# Changing a minibinder against a HigA family antidote protein

The target was a HigA family addiction module antidote protein from Paraburkholderia polaris. Proteins of this family are the antitoxins of bacterial toxin–antitoxin pairs.

Target sequence: MEMMHKPPHPGQALREDILLAFGRSISEAAEQIGVTRTLLSRIVNEKSPFSAEMALRIEQWIGVENGGNADLWVAQQAAYDLWKARERGVPRVERAHEVAP

The binder began as this 71-residue minibinder: SAEPLAPFYVRRVLIFMRFKLGVTRKEVLEDPKILEKAKRESLKMMKKAGLSEEDQERFFELAIEAAKKLA

In silico complex, binder last:
Amino acid sequence: MEMMHKPPHPGQALREDILLAFGRSISEAAEQIGVTRTLLSRIVNEKSPFSAEMALRIEQWIGVENGGNADLWVAQQAAYDLWKARERGVPRVERAHEVAP
Amino acid sequence: SAEPLAPFYVRRVLIFMRFKLGVTRKEVLEDPKILEKAKRESLKMMKKAGLSEEDQERFFELAIEAAKKLA
Repeated sequence: MEMMHKPPHPGQALREDILLAFGRSISEAAEQIGVTRTLLSRIVNEKSPFSAEMALRIEQWIGVENGGNADLWVAQQAAYDLWKARERGVPRVERAHEVAP
Repeated sequence: SAEPLAPFYVRRVLIFMRFKLGVTRKEVLEDPKILEKAKRESLKMMKKAGLSEEDQERFFELAIEAAKKLA
């Protein structure tokens, strides 16, 4: 089985392709989105995950026509989390079996 | 191959074109010079992310297909 590529953290696109390109501060963006600067800063610096509520706010802010679909933000966060969990590993679990009567 | 990541990179290309390059879907689809620049810069971005040249080309083509559907 081929090694999975590391999926990008959803905050990376927000930071690199939107905030830096527009010269917008994290404070200005947080005000427009309606969240605290601290929360937004943690997301764009990959310290906190996207919540569903944040994904919906970003969708309105960016526009689905520009790639801001909330469903995809949530899916990207889940893919990143799963990739990280695979790197860490989890305790071994045996294959399911029938319950003895 | 990075095919399972295609949706995320397609979205990233769309965001990159609109907000990093400052071009709209209409401009990219209607002007060959803008399309060529958008392609060049998007492939550079995906190369820095570690994608193969084959995946770069494929994901850009998928992003253009997505842009056409949204037009």

The site on the target combined an N-terminal loop (H5, P7, P8), a helix carrying the acidic pair E16 and D17, a loop from V64 to N69, and a helix presenting L72, W73, A75, Q76 and A79. All structures and outcomes here were predicted by computation, and none was measured.

The starting binder lay across this site mainly through helix 1. Its F8 and R11 met the target helix around Q76, its R12 formed salt bridges with the acidic pair, and its I15 and F19 rested against target I18. Each round applied changes to the parent, meaning the best design up to that point.

## Round 1: F19M

Changing F19 to methionine in binder helix 1 lowered predicted affinity. The phenylalanine had sat among target I18, F22, I62 and N66, a mostly hydrophobic patch. A flexible methionine may have filled it less well in this pose, but the variant could not be placed confidently enough to check. The starting design remained the parent.

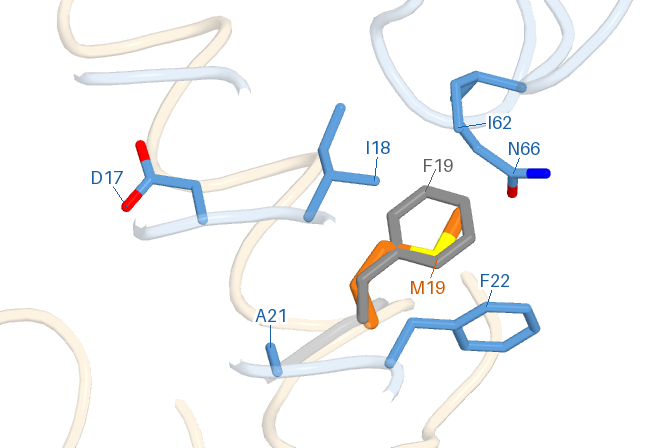
Binder F19M, with the old side chain in gray, the new one in orange, and target residues including I18, F22, I62 and N66 in blue. Only one of the repeated predictions is pictured each time, with dashes for its possible hydrogen bonds; a bond that most other predictions lack is treated as absent in the text.

## Round 2: A2L, R11I and R18L

With A2L, R11I and R18L, the design ranked far lower and was dropped. In the parent, binder A2 touched target H5 and binder R18 touched target N66, while binder R11 lay along target G67, L72 and W73 and hydrogen-bonded to Q76. Isoleucine and leucine lack arginine's reach and polar tip, which may have mattered, but no reliable pose emerged and no single change could be blamed.

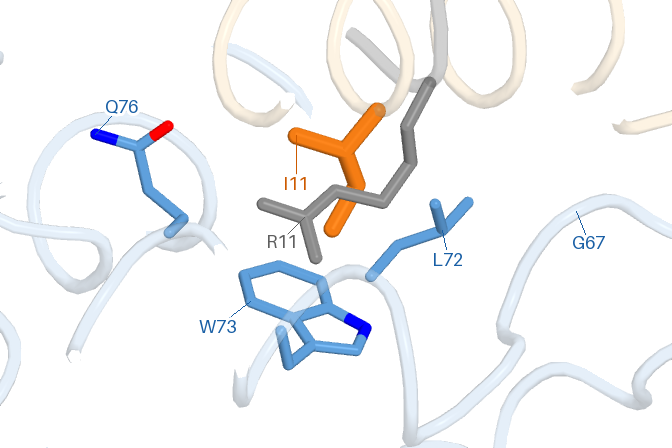
Binder R11I beside target G67, L72, W73 and Q76.

## Round 3: F8Y, R11G and K20H

The helix 1 changes F8Y, R11G and K20H were together predicted to be neutral, so the parent stayed. Glycine gave up the arginine's bond to target Q76 and only grazed G67. The tyrosine kept target Q76 but exchanged A75 and A79 for P8. New hydrogen bonds joined binder H20 to target D17, binder R12 to target Q12, and the backbones of binder I15 and target N66. These gains may have offset the missing arginine.

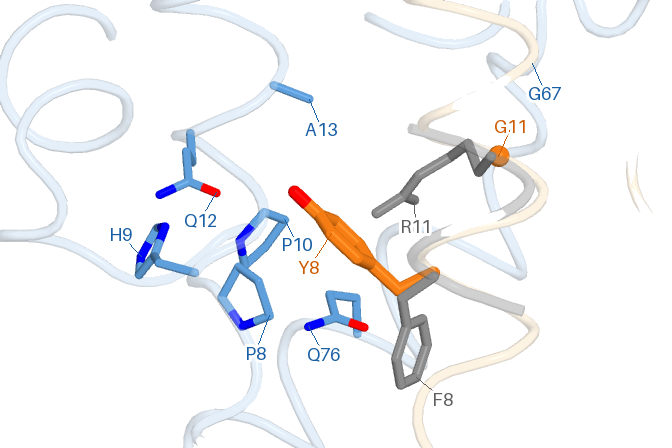
Binder F8Y and R11G with target residues including P8, Q12, G67 and Q76.

## Round 4: A2S, P7A and F19M

Predicted affinity fell sharply with A2S, P7A and F19M, and none was kept. Binder A2, in the opening loop, had touched target H5, and binder P7, early in helix 1, had just brushed target L72. The drop exceeded that of F19M alone, suggesting an added cost from one or both companions. Without a trustworthy pose, contacts could not explain it.

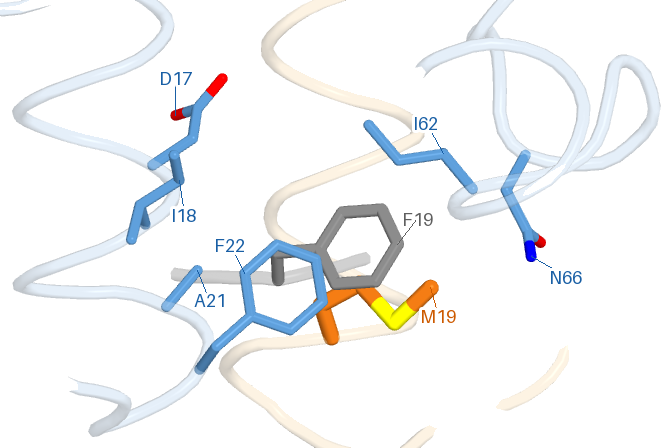
Binder F19M near target I18, A21, F22, I62 and N66.

## Round 5: P7V, R11G and F16H

A design carrying P7V, R11G and F16H ranked about level with the parent and did not replace it. Valine, like proline, only brushed target L72, and glycine again lost the bond to target Q76. Histidine hydrogen-bonded to target D17, which phenylalanine could merely lean on, and reached A21. The pose shifted, bringing binder F8 onto target A13 and W73 and binder I15 onto target F22. Compensation was again plausible, so R11G could not be assumed harmless alone.

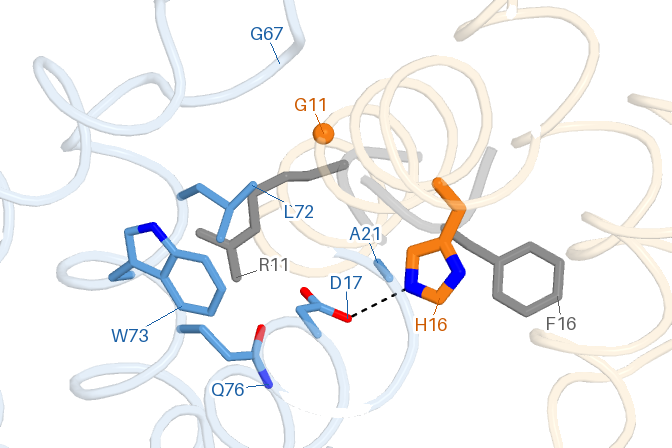
Binder R11G and F16H with target D17, A21, G67, L72, W73 and Q76.

## Round 6: R25F

R25F, in binder helix 2, was predicted to be beneficial. The arginine had hydrogen-bonded to the backbone of target E65, whereas the phenylalanine lay against target N66. Binder R18 also gained a hydrogen bond to N66, while binder L14 lost its contact with target G67. The ring may have helped seat this target loop against R18, outweighing the lost backbone bond. This design became the parent.

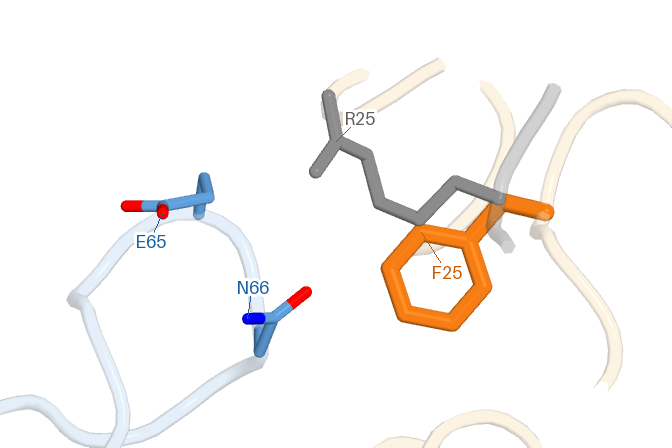
Binder R25F next to target E65 and N66.

## Round 7: L14H

With L14H in helix 1, the design was predicted to bind far worse and was set aside. Both leucine and histidine made only glancing contact with target N66. The losses appeared elsewhere, as binder F25 left target N66 and binder L70 left target E65. In this setting, the more polar ring may have disturbed how the neighboring helices met the target loop.

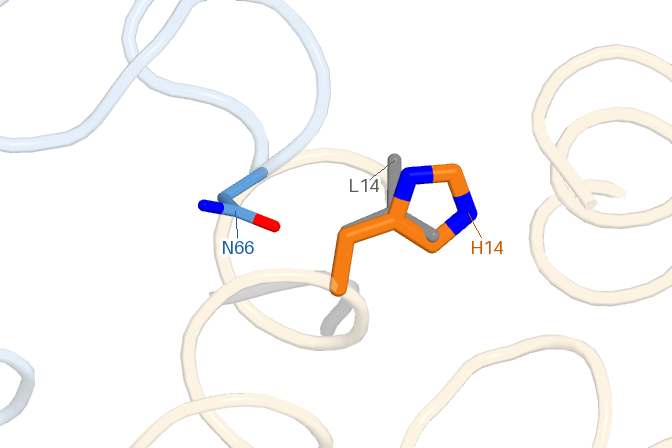
Binder L14H and target N66.

## Round 8: S1D, A66G and L70M

S1D, A66G and L70M ranked far lower as a set, leaving the parent in place. Binder position 1 skimmed target H5 before and after, and binder position 66 had no consistent target partner. Binder L70 had rested on target E65, but methionine only grazed V64 and E65. Glycine tends to destabilize helices, so a looser helix 4 was one possible cause, though the changes were not separated.

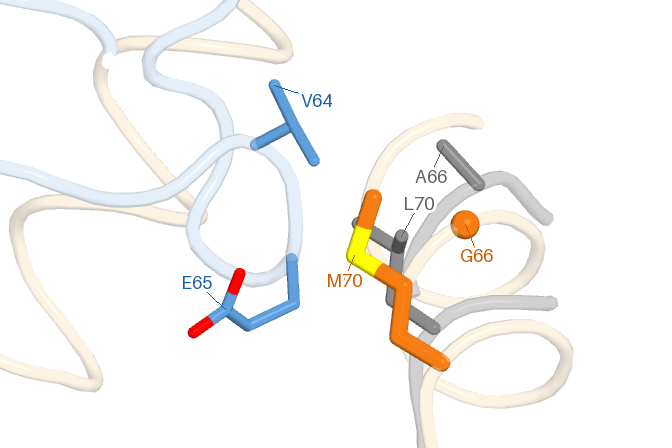
Binder L70M and A66G with target V64 and E65.

## Round 9: L5R, K20R and F25M

The combination of L5R, K20R and F25M was predicted to be strongly deleterious and was discarded. Binder R5 kept target H5 but lost P7, whose nonpolar ring is a natural partner for leucine. Binder R20 retained target A21 but lacked the D17 contact and E16 backbone hydrogen bond that lysine made in this parent. Binder M25 came off target N66. Any of these losses could have contributed, despite renewed contact between binder L14 and target G67.

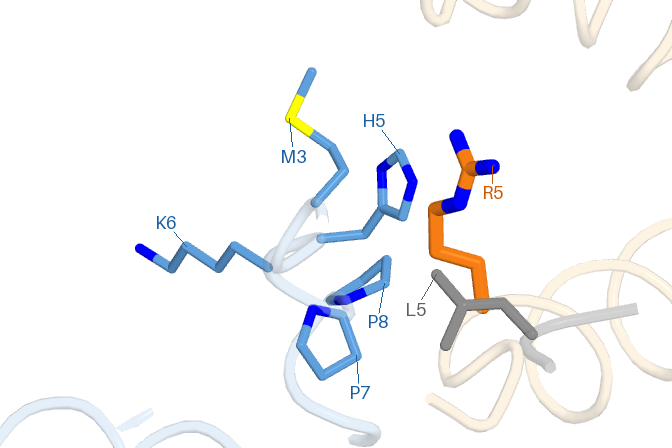
Binder L5R beside target M3, H5, K6, P7 and P8.

## Round 10: K20V

K20V, in helix 1, gave lower predicted affinity and was not retained. Valine still touched target D17 and A21, but its side chain could not hydrogen-bond to the backbone of target E16. Losing that bond was a plausible cause, as was removing a positive charge near the acidic pair.

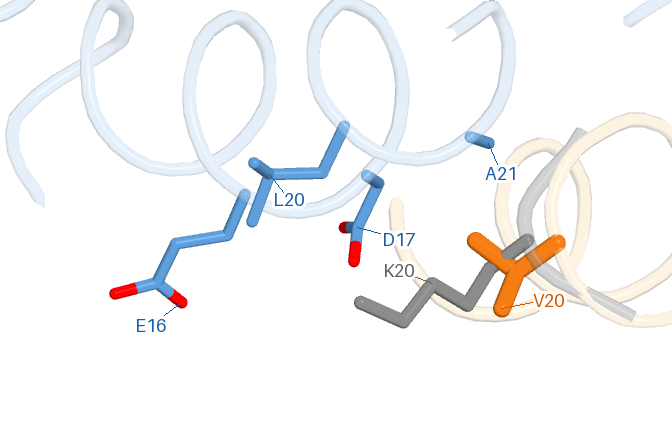
Binder K20V with target E16, D17, L20 and A21.

## Round 11: R11E, F16L and F19M

After R11E, F16L and F19M, the design ranked far below the parent, which stayed. Glutamate hydrogen-bonded to the backbone of target N69 and gave up W73 and Q76. Leucine lost target D17, and methionine kept target F22 and N66 but not I62. Binder F8 also traded target L72, A75 and A79 for A13. A weaker hold on the target helix around Q76 may have contributed.

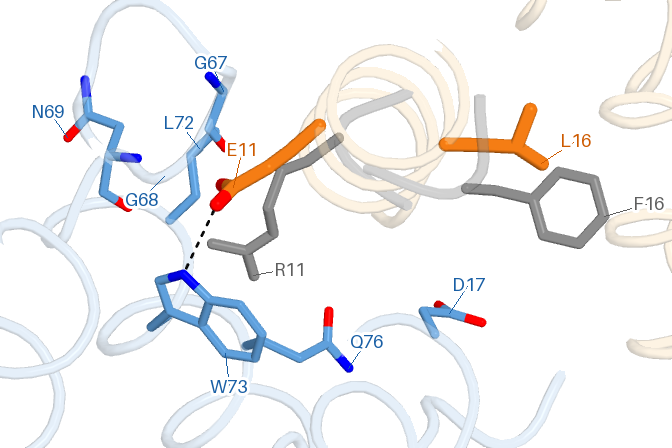
Binder R11E and F16L with target residues including D17, N69, W73 and Q76.

## Round 12: R12Q

The single change R12Q made predicted affinity far lower and was rejected. From helix 1, the arginine had formed salt bridges with target E16 and D17. Glutamine hydrogen-bonded to D17 and touched target A13, but carried no charge. This suggested that the acidic pair called for a positive partner, and that a neutral hydrogen bond was a poor substitute.

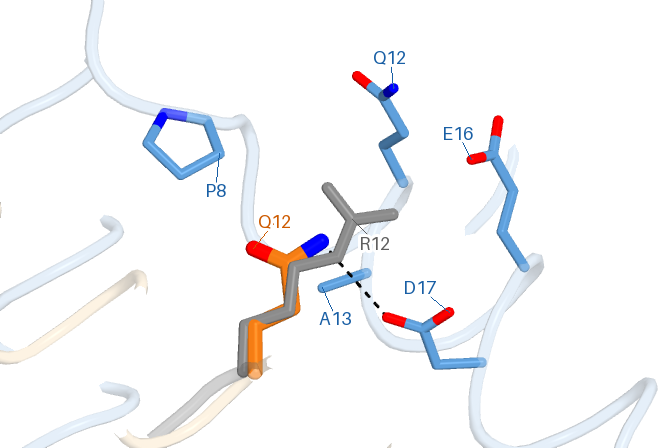
Binder R12Q among target P8, Q12, A13, E16 and D17.

## Round 13: F8Q, R11F and R18L

The variant with F8Q, R11F and R18L was predicted to bind much worse and went no further. In the parent, binder F8 covered target L72, A75, Q76 and A79, a largely nonpolar surface likely to suit glutamine less well. The other changes removed the groups that hydrogen-bonded to target Q76 and N66. The new pose was too uncertain to show which loss mattered.

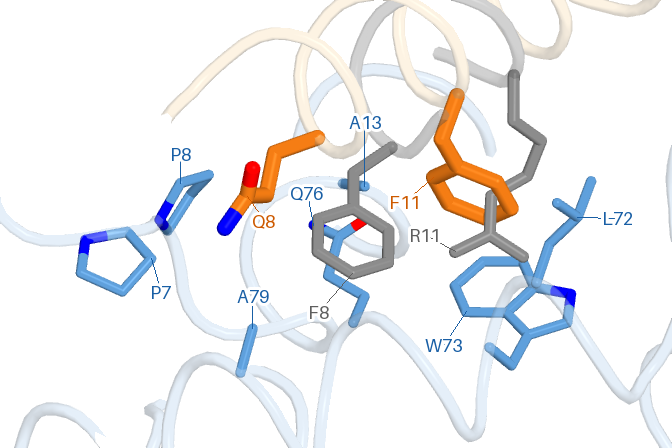
Binder R11F and F8Q with target residues including L72, W73, Q76 and A79.

## Round 14: F19I

F19I ranked lower, and the parent was kept. Isoleucine held on to target F22 but exchanged I62 and N66 for I18 and A21. Nearby, binder I15 lost target W73 and gained D17. The shorter, branched side chain seemed unable to span the patch as the ring had, so hydrophobicity alone was apparently not enough in this pose.

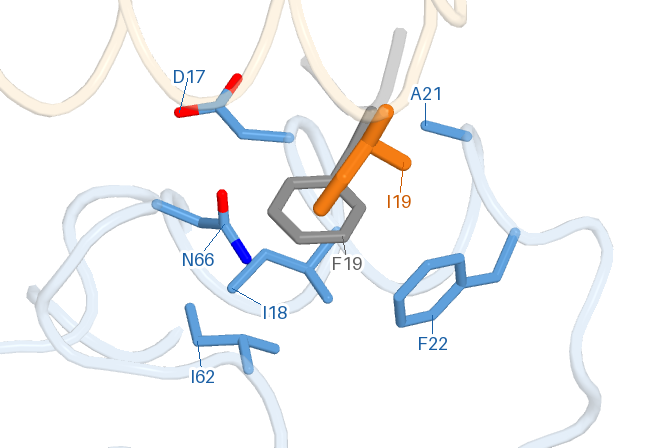
Binder F19I with target D17, I18, A21, F22, I62 and N66.

## Round 15: R11S

On its own, R11S was predicted to be highly deleterious and was not adopted. Serine hydrogen-bonded to the backbone of target G67 but lost L72, W73 and Q76. Binder F8 moved from target L72, A75 and A79 to A13 and W73, much as in round 11. Arginine's reach probably helped hold helix 1 in place. Glycine had been tolerated here, but only with other changes and in the earlier parent.

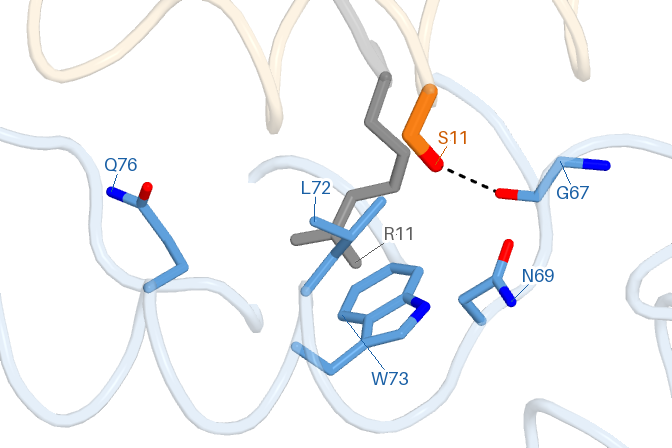
Binder R11S near target G67, N69, L72, W73 and Q76.

## Round 16: F16G

F16G left predicted affinity essentially unchanged, and the parent stood. The phenylalanine had leaned from helix 1 onto target D17, while glycine made no lasting contact. A nonpolar ring is not a strong partner for a carboxylate, so that contact had probably contributed little.

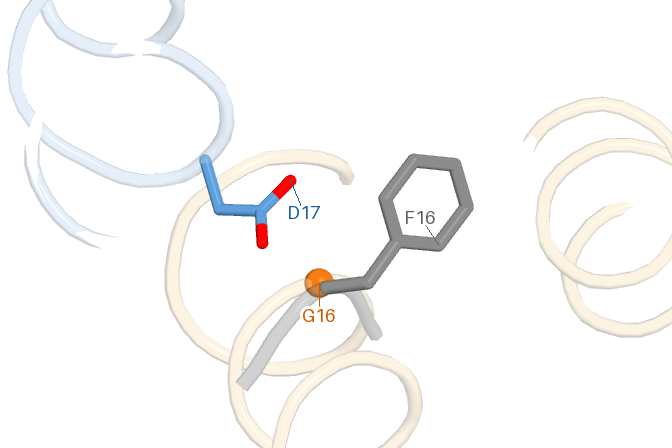
Binder F16G beside target D17.

## Round 17: R11F, F16L and R18F

Together, R11F, F16L and R18F ranked much lower and were abandoned. No dependable pose was found. Phenylalanine could not supply the hydrogen bonds that binder R11 and R18 had made to target Q76 and N66. Since binder position 16 had tolerated glycine, the arginine replacements were the likelier causes, although neither was isolated.

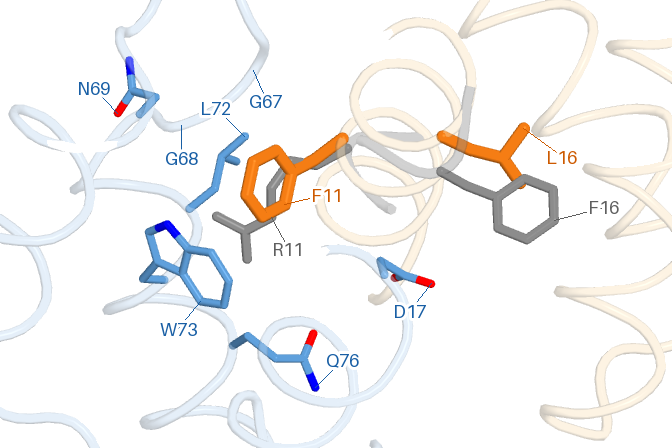
Binder R11F and F16L with target residues including D17, G67, W73 and Q76.

## Round 18: L14H, F19M and A49E

With L14H, F19M and A49E, the design was predicted to bind far better and became the parent. Histidine only brushed target G67 and L72, and neither the methionine nor the glutamate in helix 3 held a steady target contact. The pose shifted, however. Binder P4 gained target P7, and binder P7 settled on target A75 and Q76, while binder F8 left target L72, A75 and A79.

L14H and F19M had each ranked lower alone, the latter in the starting design, and A49E was never tried singly. The gain may have come from the set favoring a different seating of helix 1, but the contacts did not reveal how.

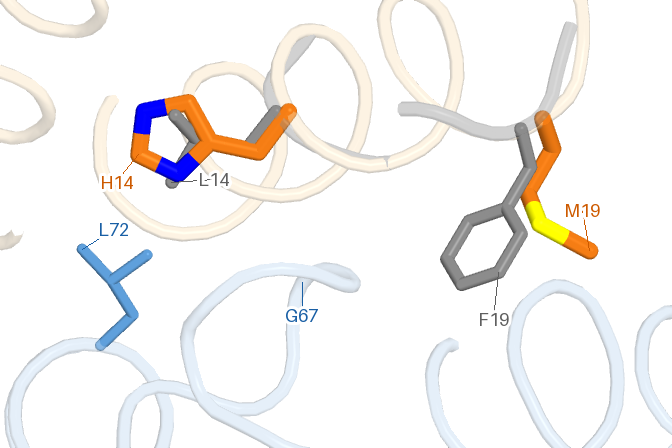
Binder F19M and L14H with target G67 and L72, the old binder laid onto the new pose.

## The resulting design

The best design came from round 18 and carried L14H, F19M, R25F and A49E. It ranked far higher than the start, with a confidently predicted interface.

Final sequence: SAEPLAPFYVRRVHIFMRMKLGVTFKEVLEDPKILEKAKRESLKMMKKEGLSEEDQERFFELAIEAAKKLA

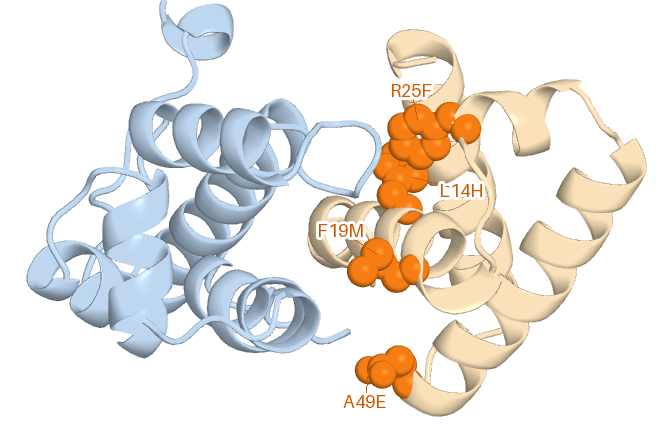
The whole final complex, with the target in pale blue, the binder in pale orange, and side chains that differ from the start as orange spheres.

## What this target wanted from a binder

The predictions favored a positive side chain at binder position 12, facing target E16 and D17, and a long hydrogen-bond donor at position 11, lying along target W73 and reaching Q76. Arginine filled both roles. At the target loop around E65 and N66, they favored an aromatic ring at binder position 25, accompanied by R18 as a hydrogen-bond donor and L70 as a nonpolar contact. The binder's nonpolar P4, L5, P7, F8 and V10 covered the target's N-terminal loop and the helix around Q76. Support for that group, and for R18 and L70, came only from contacts or combined changes.

The predictions argued against neutralizing binder R12, shortening R11 without compensation, making R11 and R18 both hydrophobic, or replacing K20 with valine. Binder position 16 needed no ring. Preferences at positions 14 and 19 depended on context: leucine and phenylalanine were favored in single changes, while histidine and methionine were favored only together, alongside E49 and in a shifted pose.